# Nanobody replacements at the interface with a HicB antitoxin

The target was a HicB family antitoxin from a type II toxin-antitoxin system of Peptostreptococcus.

Target sequence: MLNTPYAIAIKEVEGKYHVHIPDFDIATQVDDVDQAIKMGKHMTQIMMAHYREEGKNLPEPFSTDIKVGDYDAVFSI

Starting nanobody, numbered sequentially along the chain: QVQLAESGGGLVQPGGSLRLSCSASGGTSLPDYMGWYRQAPGKQRELVASIFDINRVYTNYADSVKGRFTISRDNVEKRVYLEMNNLKPEDTAVYYCNAKDPDGEYWGQGTQVTVSS

This is the structural model for those sequences.
Amino acid sequence: MLNTPYAIAIKEVEGKYHVHIPDFDIATQVDDVDQAIKMGKHMTQIMMAHYREEGKNLPEPFSTDIKVGDYDAVFSI
Amino acid sequence: QVQLAESGGGLVQPGGSLRLSCSASGGTSLPDYMGWYRQAPGKQRELVASIFDINRVYTNYADSVKGRFTISRDNVEKRVYLEMNNLKPEDTAVYYCNAKDPDGEYWGQGTQVTVSS
């Protein structure tokens, strides 16, 4: 299964795209929506790899309650 | 397109220190993920240390180097470093700089580190 339980949330604010992954408490902003999508996937993959590299269990997701209405897009990989 | 170049390798006695440097060019900024991998003859390439710099800084180290090696980055000079202390013969390997960004993964050509009496 390629789908992960970790939400990638994107919101446009003042011409910038905020990318947030709540379960890892990481965020950034970029100027372009296509880059926001790519960055969200990249950030999620890197954080999952960091836990594996440390020999730690992935964090239990808590973002399953994210409401789509609070963001312009919410997805997972 | 990001290009990576390592330097700082060499021959050192056990217990010695070396500082590896990796310069990044061809991009506007240093990629958010930077890592050092190493490969000894006849062995698989392994992660040594990584640094992921986004809204916070995350570092990982192989168990075999924890407490002896330190990864750091300089976003202004577009460099990443590996400070290696208390070197052991088992640290002998070619050390590779690695970078990842949303568009791809990049590798340097490697620098030889040899720890021998």

All structures and binding outcomes here were computed, and none was checked by experiment.

## Ser50Lys, Phe52Leu, Ile54Tyr and Arg56Tyr

These replacements lay in the binder's CDR2 loop. Ser50 had grazed target Glu53, Phe52 had rested on target Met43, Ile46 and Met47, and Ile54 on target Ile26, Thr28 and Met43. Arg56 had formed a salt bridge with target Asp25 and hydrogen bonds to the target backbone at Phe24 and Asp25.

Modelled binding dropped sharply, and the starting design remained the baseline. No reliable pose emerged, so the loss could not be traced to any one replacement.

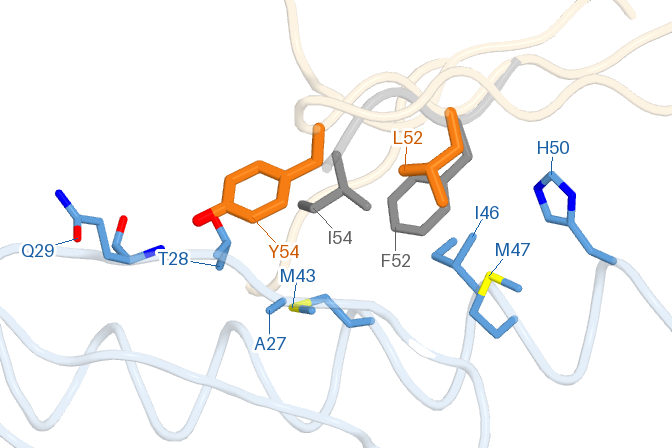
Ile54Tyr and Phe52Leu are laid onto the earlier pose, with old side chains in gray, new ones in orange, and target residues including Thr28, Met43 and Ile46 in blue. Each close-up shows one of several predicted models, with close polar atoms joined by dashes; the text follows the consensus of the predictions, so the two can differ.

## Asn55Arg

Binder Asn55, in CDR2, had lain against Ile26 and Ala27 of a target strand and hydrogen-bonded to the Ala27 backbone. Compared with the baseline, the arginine design was predicted to bind far more weakly. It could not be placed with confidence. A short amide probably suited the strand's backbone in a way that a long, charged side chain could not.

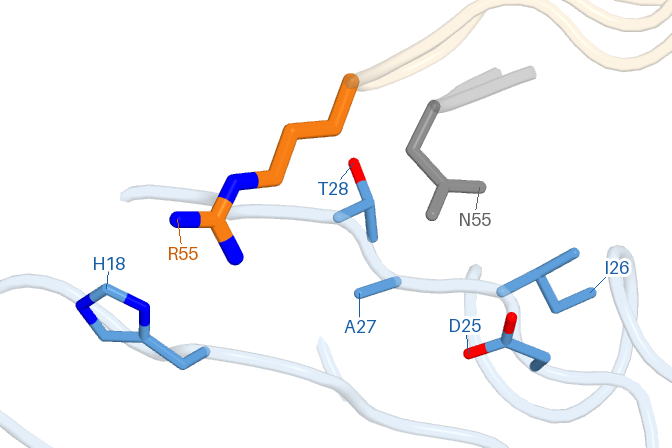
Asn55Arg is shown beside target Asp25, Ile26, Ala27 and Thr28.

## Phe52Ile and Lys100Arg

Binder Phe52 had covered Met43, Ile46 and Met47 on a target helix, while Lys100, in CDR3, had leaned on target Ile46. Together the replacements made the nanobody a better predicted binder, and both were carried forward.

Ile52 contacted target Ile46 and His50. Arg100 kept the Ile46 contact and added a salt bridge to target Glu53, which also gained hydrogen bonds from binder Tyr33, Tyr37 and Ser50. This polar network may have driven the gain, although the smaller side chain at 52 could also have helped the helix settle.

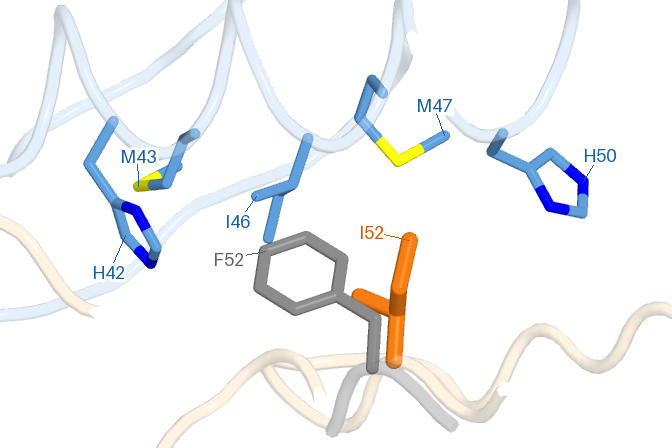
Phe52Ile is shown with target Met43, Ile46, Met47 and His50.

## Tyr58Phe

In the baseline, binder Tyr58 of CDR2 sat against target Ile26, Met47 and His50. The phenylalanine design performed better in the prediction and became the baseline.

Phe58 retained those partners, although binder Arg56 lost its packing against target Asp25. The tyrosine's original hydrogen bond to the target Phe24 backbone was already absent from the preceding baseline, so removing the hydroxyl plausibly spared the cost of burying an unpaired polar group.

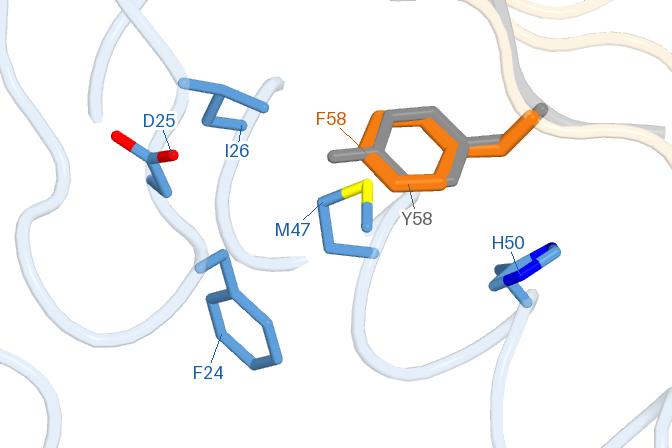
Tyr58Phe is shown among target Phe24, Ile26, Met47 and His50.

## Phe58Tyr and Thr59Leu

Binder Phe58 had contacted target Ile26, Met47 and His50, and its neighbour Thr59 had only brushed target His50 and Glu54. This design was expected to bind worse than the baseline and was set aside.

Tyr58 kept Met47 and His50 but lost Ile26, and Leu59 hardly reached His50. Binder Ile54 picked up target Ile26, while Ile52 lost a baseline contact with target Met47. The result fitted a penalty for the hydroxyl, though Leu59 may have contributed.

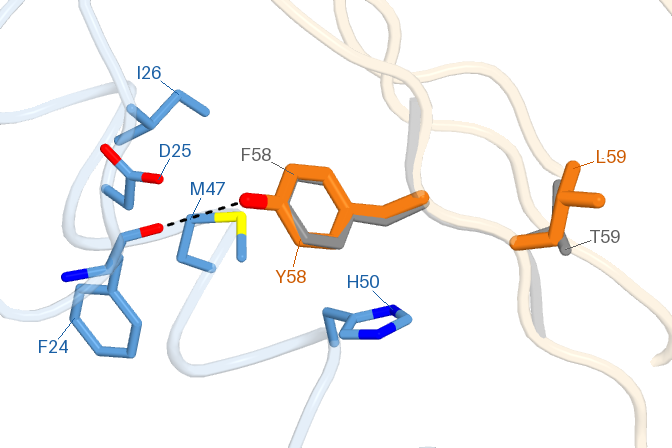
Phe58Tyr and Thr59Leu are shown near target Ile26, Met47 and His50.

## Phe58Pro and Arg100Lys

The binder's Phe58 ring had spanned target Ile26, Met47 and His50, and Arg100 had paired with target Glu53. Predicted binding fell steeply, and the baseline stood.

There was no trustworthy pose to inspect. Proline removed the ring and may have distorted the backbone, while lysine offered fewer hydrogen-bond donors than arginine, but their effects were not separated.

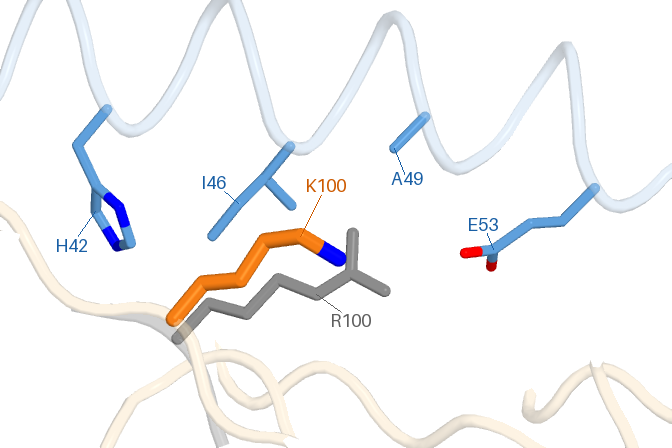
Arg100Lys is shown with target His42, Ile46, Ala49 and Glu53.

## Ile54Glu, Asn55Ser, Asp101Tyr and Asp103Tyr

In CDR2, Ile54 had touched target Met43, and Asn55 had held the target strand at Ile26 and Ala27. In CDR3, the Asp101 backbone had hydrogen-bonded to target His42, and Asp103 had formed a salt bridge with target Lys38.

Computed binding was much weaker than the baseline's, and nothing was retained. The complex had no dependable arrangement. A charge beside Met43 and the loss of the Asn55 amide were both plausible causes, as were the CDR3 changes.

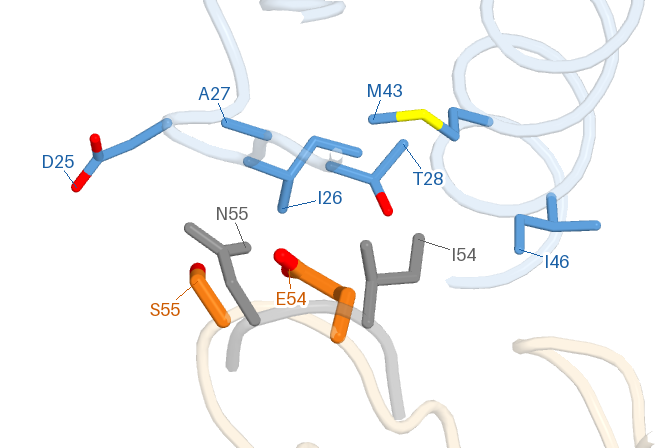
Ile54Glu and Asn55Ser are laid onto the earlier pose beside target Ile26, Ala27 and Met43.

## Arg56Leu and Phe58Trp

Binder Arg56 had engaged both the carboxylate and the backbone of target Asp25, and Phe58 had rested on target Ile26, Met47 and His50. The replacements yielded a far poorer predicted binder and were dropped.

Leu56 only skimmed Asp25, without a salt bridge or hydrogen bond, and Trp58 kept Met47 and His50 but lost Ile26. Losing the polar anchor probably mattered, and the larger ring may also have fitted poorly between strand and helix.

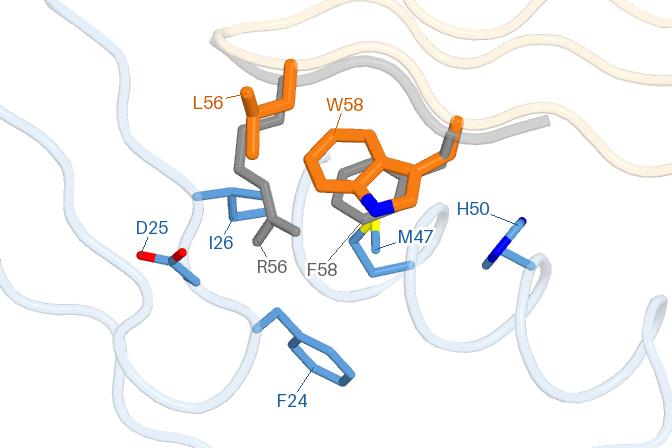
Phe58Trp and Arg56Leu are shown with target Asp25, Ile26, Met47 and His50.

## Thr59Asp

Binder Thr59 had made only glancing contact with target His50 and Glu54. In the model, the aspartate design performed on par with the baseline, which was kept. Asp59 merely grazed His50, suggesting that the position was too peripheral for an added charge to matter much.

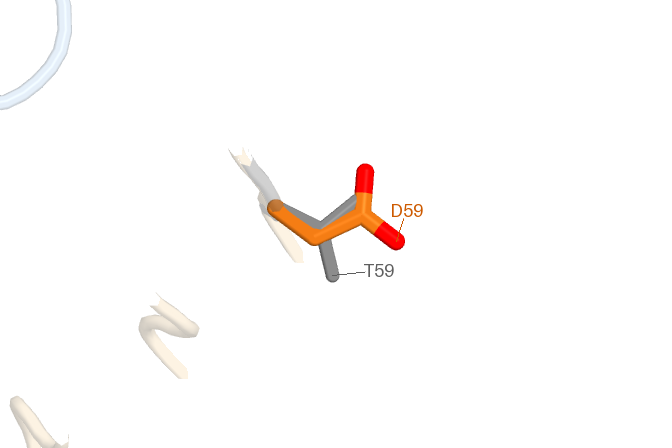
Thr59Asp is shown with no target residue close enough to be drawn.

## Thr28Ser, Asp32Asn, Asp53Leu and Phe58Arg

Binder Thr28 in CDR1 and Asp53 in CDR2 had no persistent target contacts. Asp32, in CDR1, had touched and hydrogen-bonded to target His42, and Phe58 had contacted target Ile26, Met47 and His50. The design was predicted to bind worse, leaving the baseline unchanged.

Ser28 and Leu53 found no stable partners, Asn32 preserved the His42 interactions, and Arg58 lost Ile26. Binder Ile54 gained target Ile26, Ile46 and Met47, but Ile52 lost target Met47, Asn55 its packing against target Ala27, and Arg56 its hydrogen bond to the target Asp25 backbone. Arginine in a largely nonpolar site may have unsettled CDR2, though it was not tested alone.

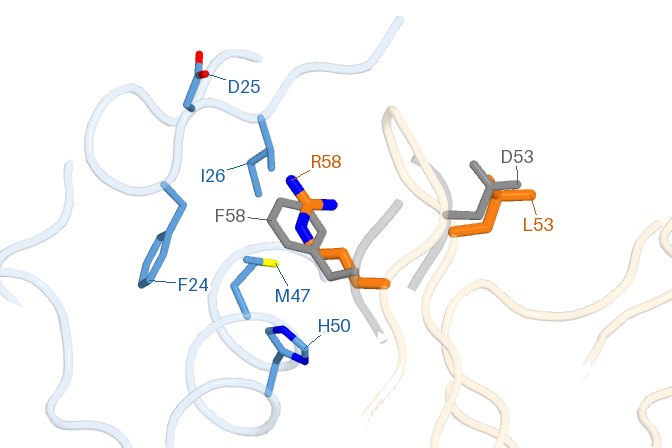
Phe58Arg and Asp53Leu are shown with target Asp25, Ile26, Met47 and His50.

## Asn55Tyr

Binder Asn55 had lain along target Ile26 and Ala27, hydrogen-bonding to the latter's backbone. With tyrosine there, modelled binding dropped heavily, and the replacement was discarded.

Tyr55 instead lay against target Thr28, without the hydrogen bond. Binder Ile54 gained target Ile46, and Ile52 lost target Met47. Together with the arginine result, this suggested that the site needed a compact side chain able to bond to the strand.

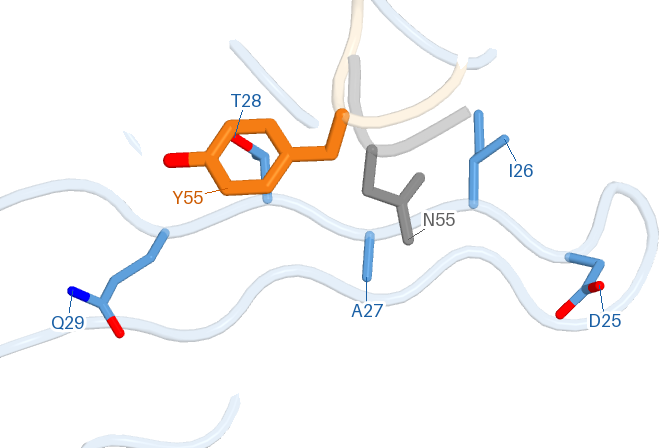
Asn55Tyr is shown along target Ile26, Ala27 and Thr28.

## Ile54Glu

Binder Ile54 had rested on target Met43. Versus the baseline, the glutamate design was computed to bind far more weakly and was not kept. No credible pose was found, but the likely cost was placing a carboxylate against a hydrophobic surface. This replacement could by itself have accounted for the loss in the earlier design that contained it.

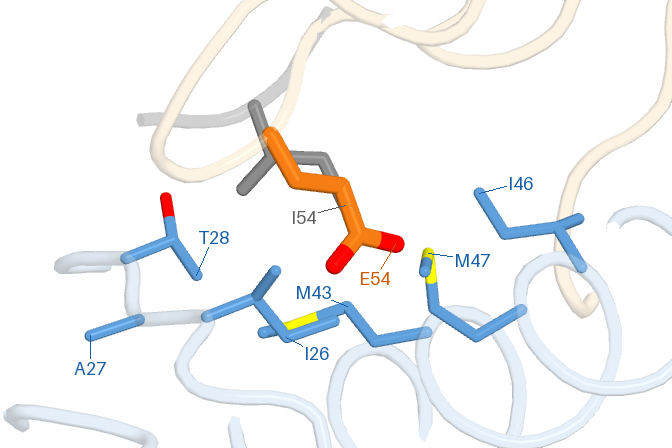
Ile54Glu is laid onto the earlier pose near target Ile26, Met43, Ile46 and Met47.

## Ile54Leu and Asp103Phe

Binder Ile54 had contacted target Met43, and Asp103 had paired with target Lys38. The replacements gave a roughly equivalent predicted binder, so the baseline stayed.

Leu54 touched target Ile26 as well as Met43, and Phe103 lay against Lys38 in place of the salt bridge. Leucine apparently preserved the nonpolar character of position 54. The salt bridge seemed replaceable, although a gain at one site could have masked a loss at the other.

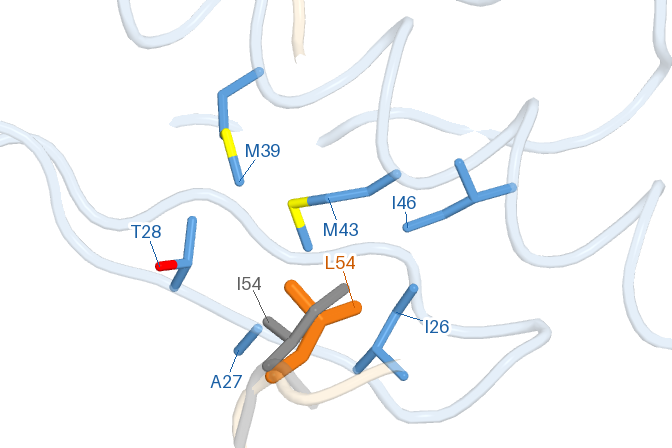
Ile54Leu is shown with target Ile26, Met39, Met43 and Ile46.

## Thr28Ser, Asp32Asn, Asp53Tyr and Asp101Thr

Binder Thr28 and Asp53 had lacked lasting target contacts, whereas Asp32 and the backbone of Asp101 had hydrogen-bonded to target His42. This design outperformed the baseline in the prediction, and all four replacements were carried forward.

Ser28 and Tyr53 made no consistent contact. Asn32 only brushed target Met39, His42 and Ile46, and Thr101 grazed His42. The backbone of binder Arg100 now hydrogen-bonded to His42, although its charge came close to that of target Arg52, and binder Pro102 lost target Met39. These contacts did not readily explain the gain. Removing three aspartates may have eased repulsion from the acidic target.

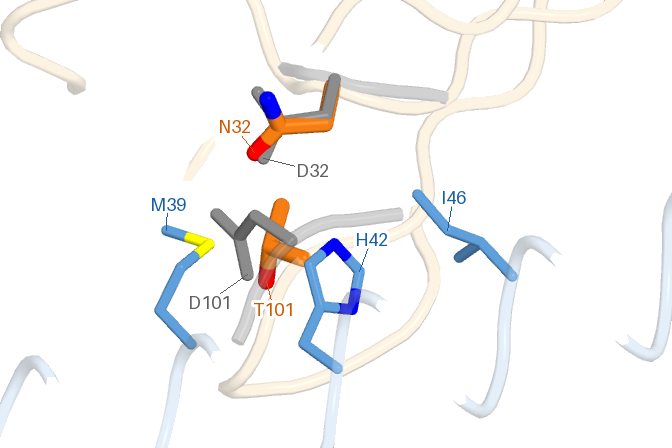
Asp32Asn and Asp101Thr are shown near target Met39, His42 and Ile46.

## Asn32Gln, Ile52Tyr, Arg56Tyr and Thr59Asn

Binder Asn32 and Thr59 had touched the target helix only lightly. Ile52 had sat against target Ile46, Met47 and His50, and Arg56 had held the target's Asp25 carboxylate and its backbone at Phe24 and Asp25.

The design was expected to bind far worse than the baseline and was rejected. Its pose remained uncertain. Crowding at 52 and loss of the salt bridge at 56 were reasonable explanations, but neither was isolated.

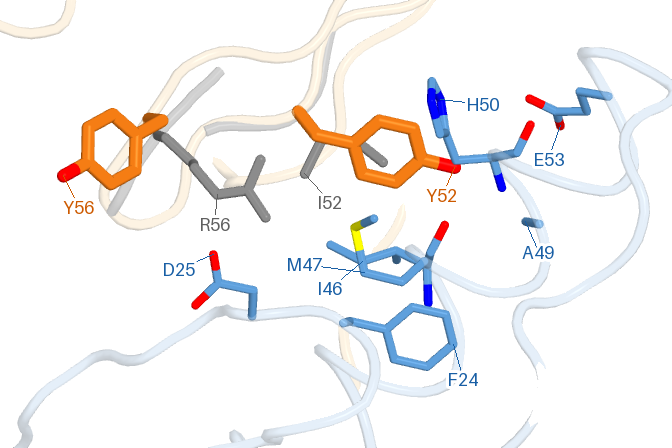
Ile52Tyr and Arg56Tyr are laid onto the earlier pose with target Asp25, Ile46, Met47 and His50.

## Ile52Leu, Ile54Val, Phe58Pro and Arg100Lys

Binder Ile52, Ile54 and Phe58 had together covered target Ile26, Met43, Ile46, Met47 and His50, while Arg100 had bonded to target His42 and Glu53. Predicted binding declined sharply, and the baseline was retained.

The model gave no reliable placement. Phe58Pro and Arg100Lys had already produced a large loss as a pair, so little could be inferred about the conservative replacements at 52 and 54.

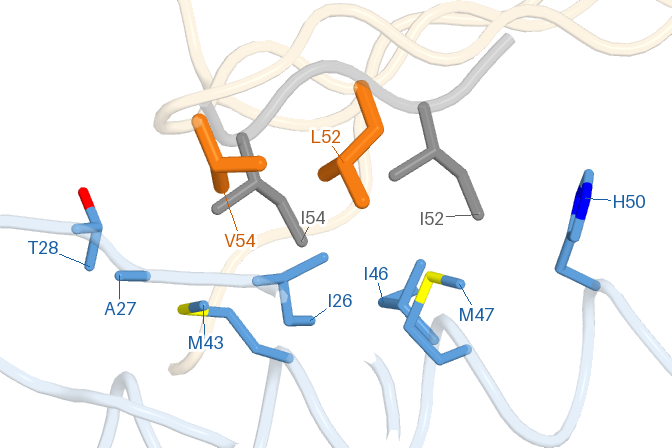
Ile54Val and Ile52Leu are shown with target Ile26, Met43, Ile46, Met47 and His50.

## The retained replacements

The best design combined Thr28Ser, Asp32Asn, Phe52Ile, Asp53Tyr, Tyr58Phe, Lys100Arg and Asp101Thr. Its interface was modelled with confidence, and its predicted binding was far better than that of the start.

Final sequence: QVQLAESGGGLVQPGGSLRLSCSASGGSSLPNYMGWYRQAPGKQRELVASIIYINRVFTNYADSVKGRFTISRDNVEKRVYLEMNNLKPEDTAVYYCNARTPDGEYWGQGTQVTVSS

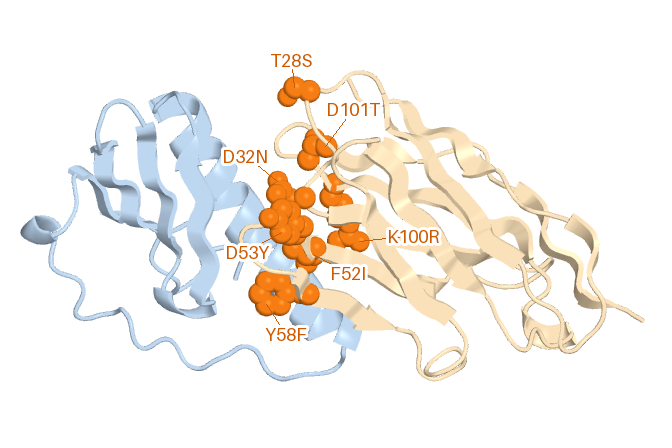
The whole final complex is shown with the target in pale blue, the binder in pale orange, and side chains that differ from the start as orange spheres.

## What the predictions favored

The predictions favored a hydrophobic CDR2 surface over target Ile26, Met43, Ile46, Met47 and His50. On the binder, this meant isoleucine at 52, isoleucine or probably leucine at 54, and phenylalanine rather than tyrosine at 58.

Polar contacts flanked that surface. On one side, binder Asn55 bonded to the target Ala27 backbone and Arg56 paired with target Asp25. On the other, binder Arg100, Tyr33, Tyr37, Leu47 and Asn60 gathered around target Glu53, although the benefit of Arg100 was never separated from that of Ile52. Binder Pro102 and Asp103 met target Lys38. Positions 59 and 103 appeared more tolerant of change, and neutral residues at 32, 53 and 101 were favored as a group, alongside Ser28.

The clearest things to avoid were a negative charge at 54 and a large side chain at 55, each of which sharply lowered predicted binding on its own. Designs that removed Arg56 or placed proline, tryptophan or arginine at 58 also fared poorly, though always in combination with other replacements.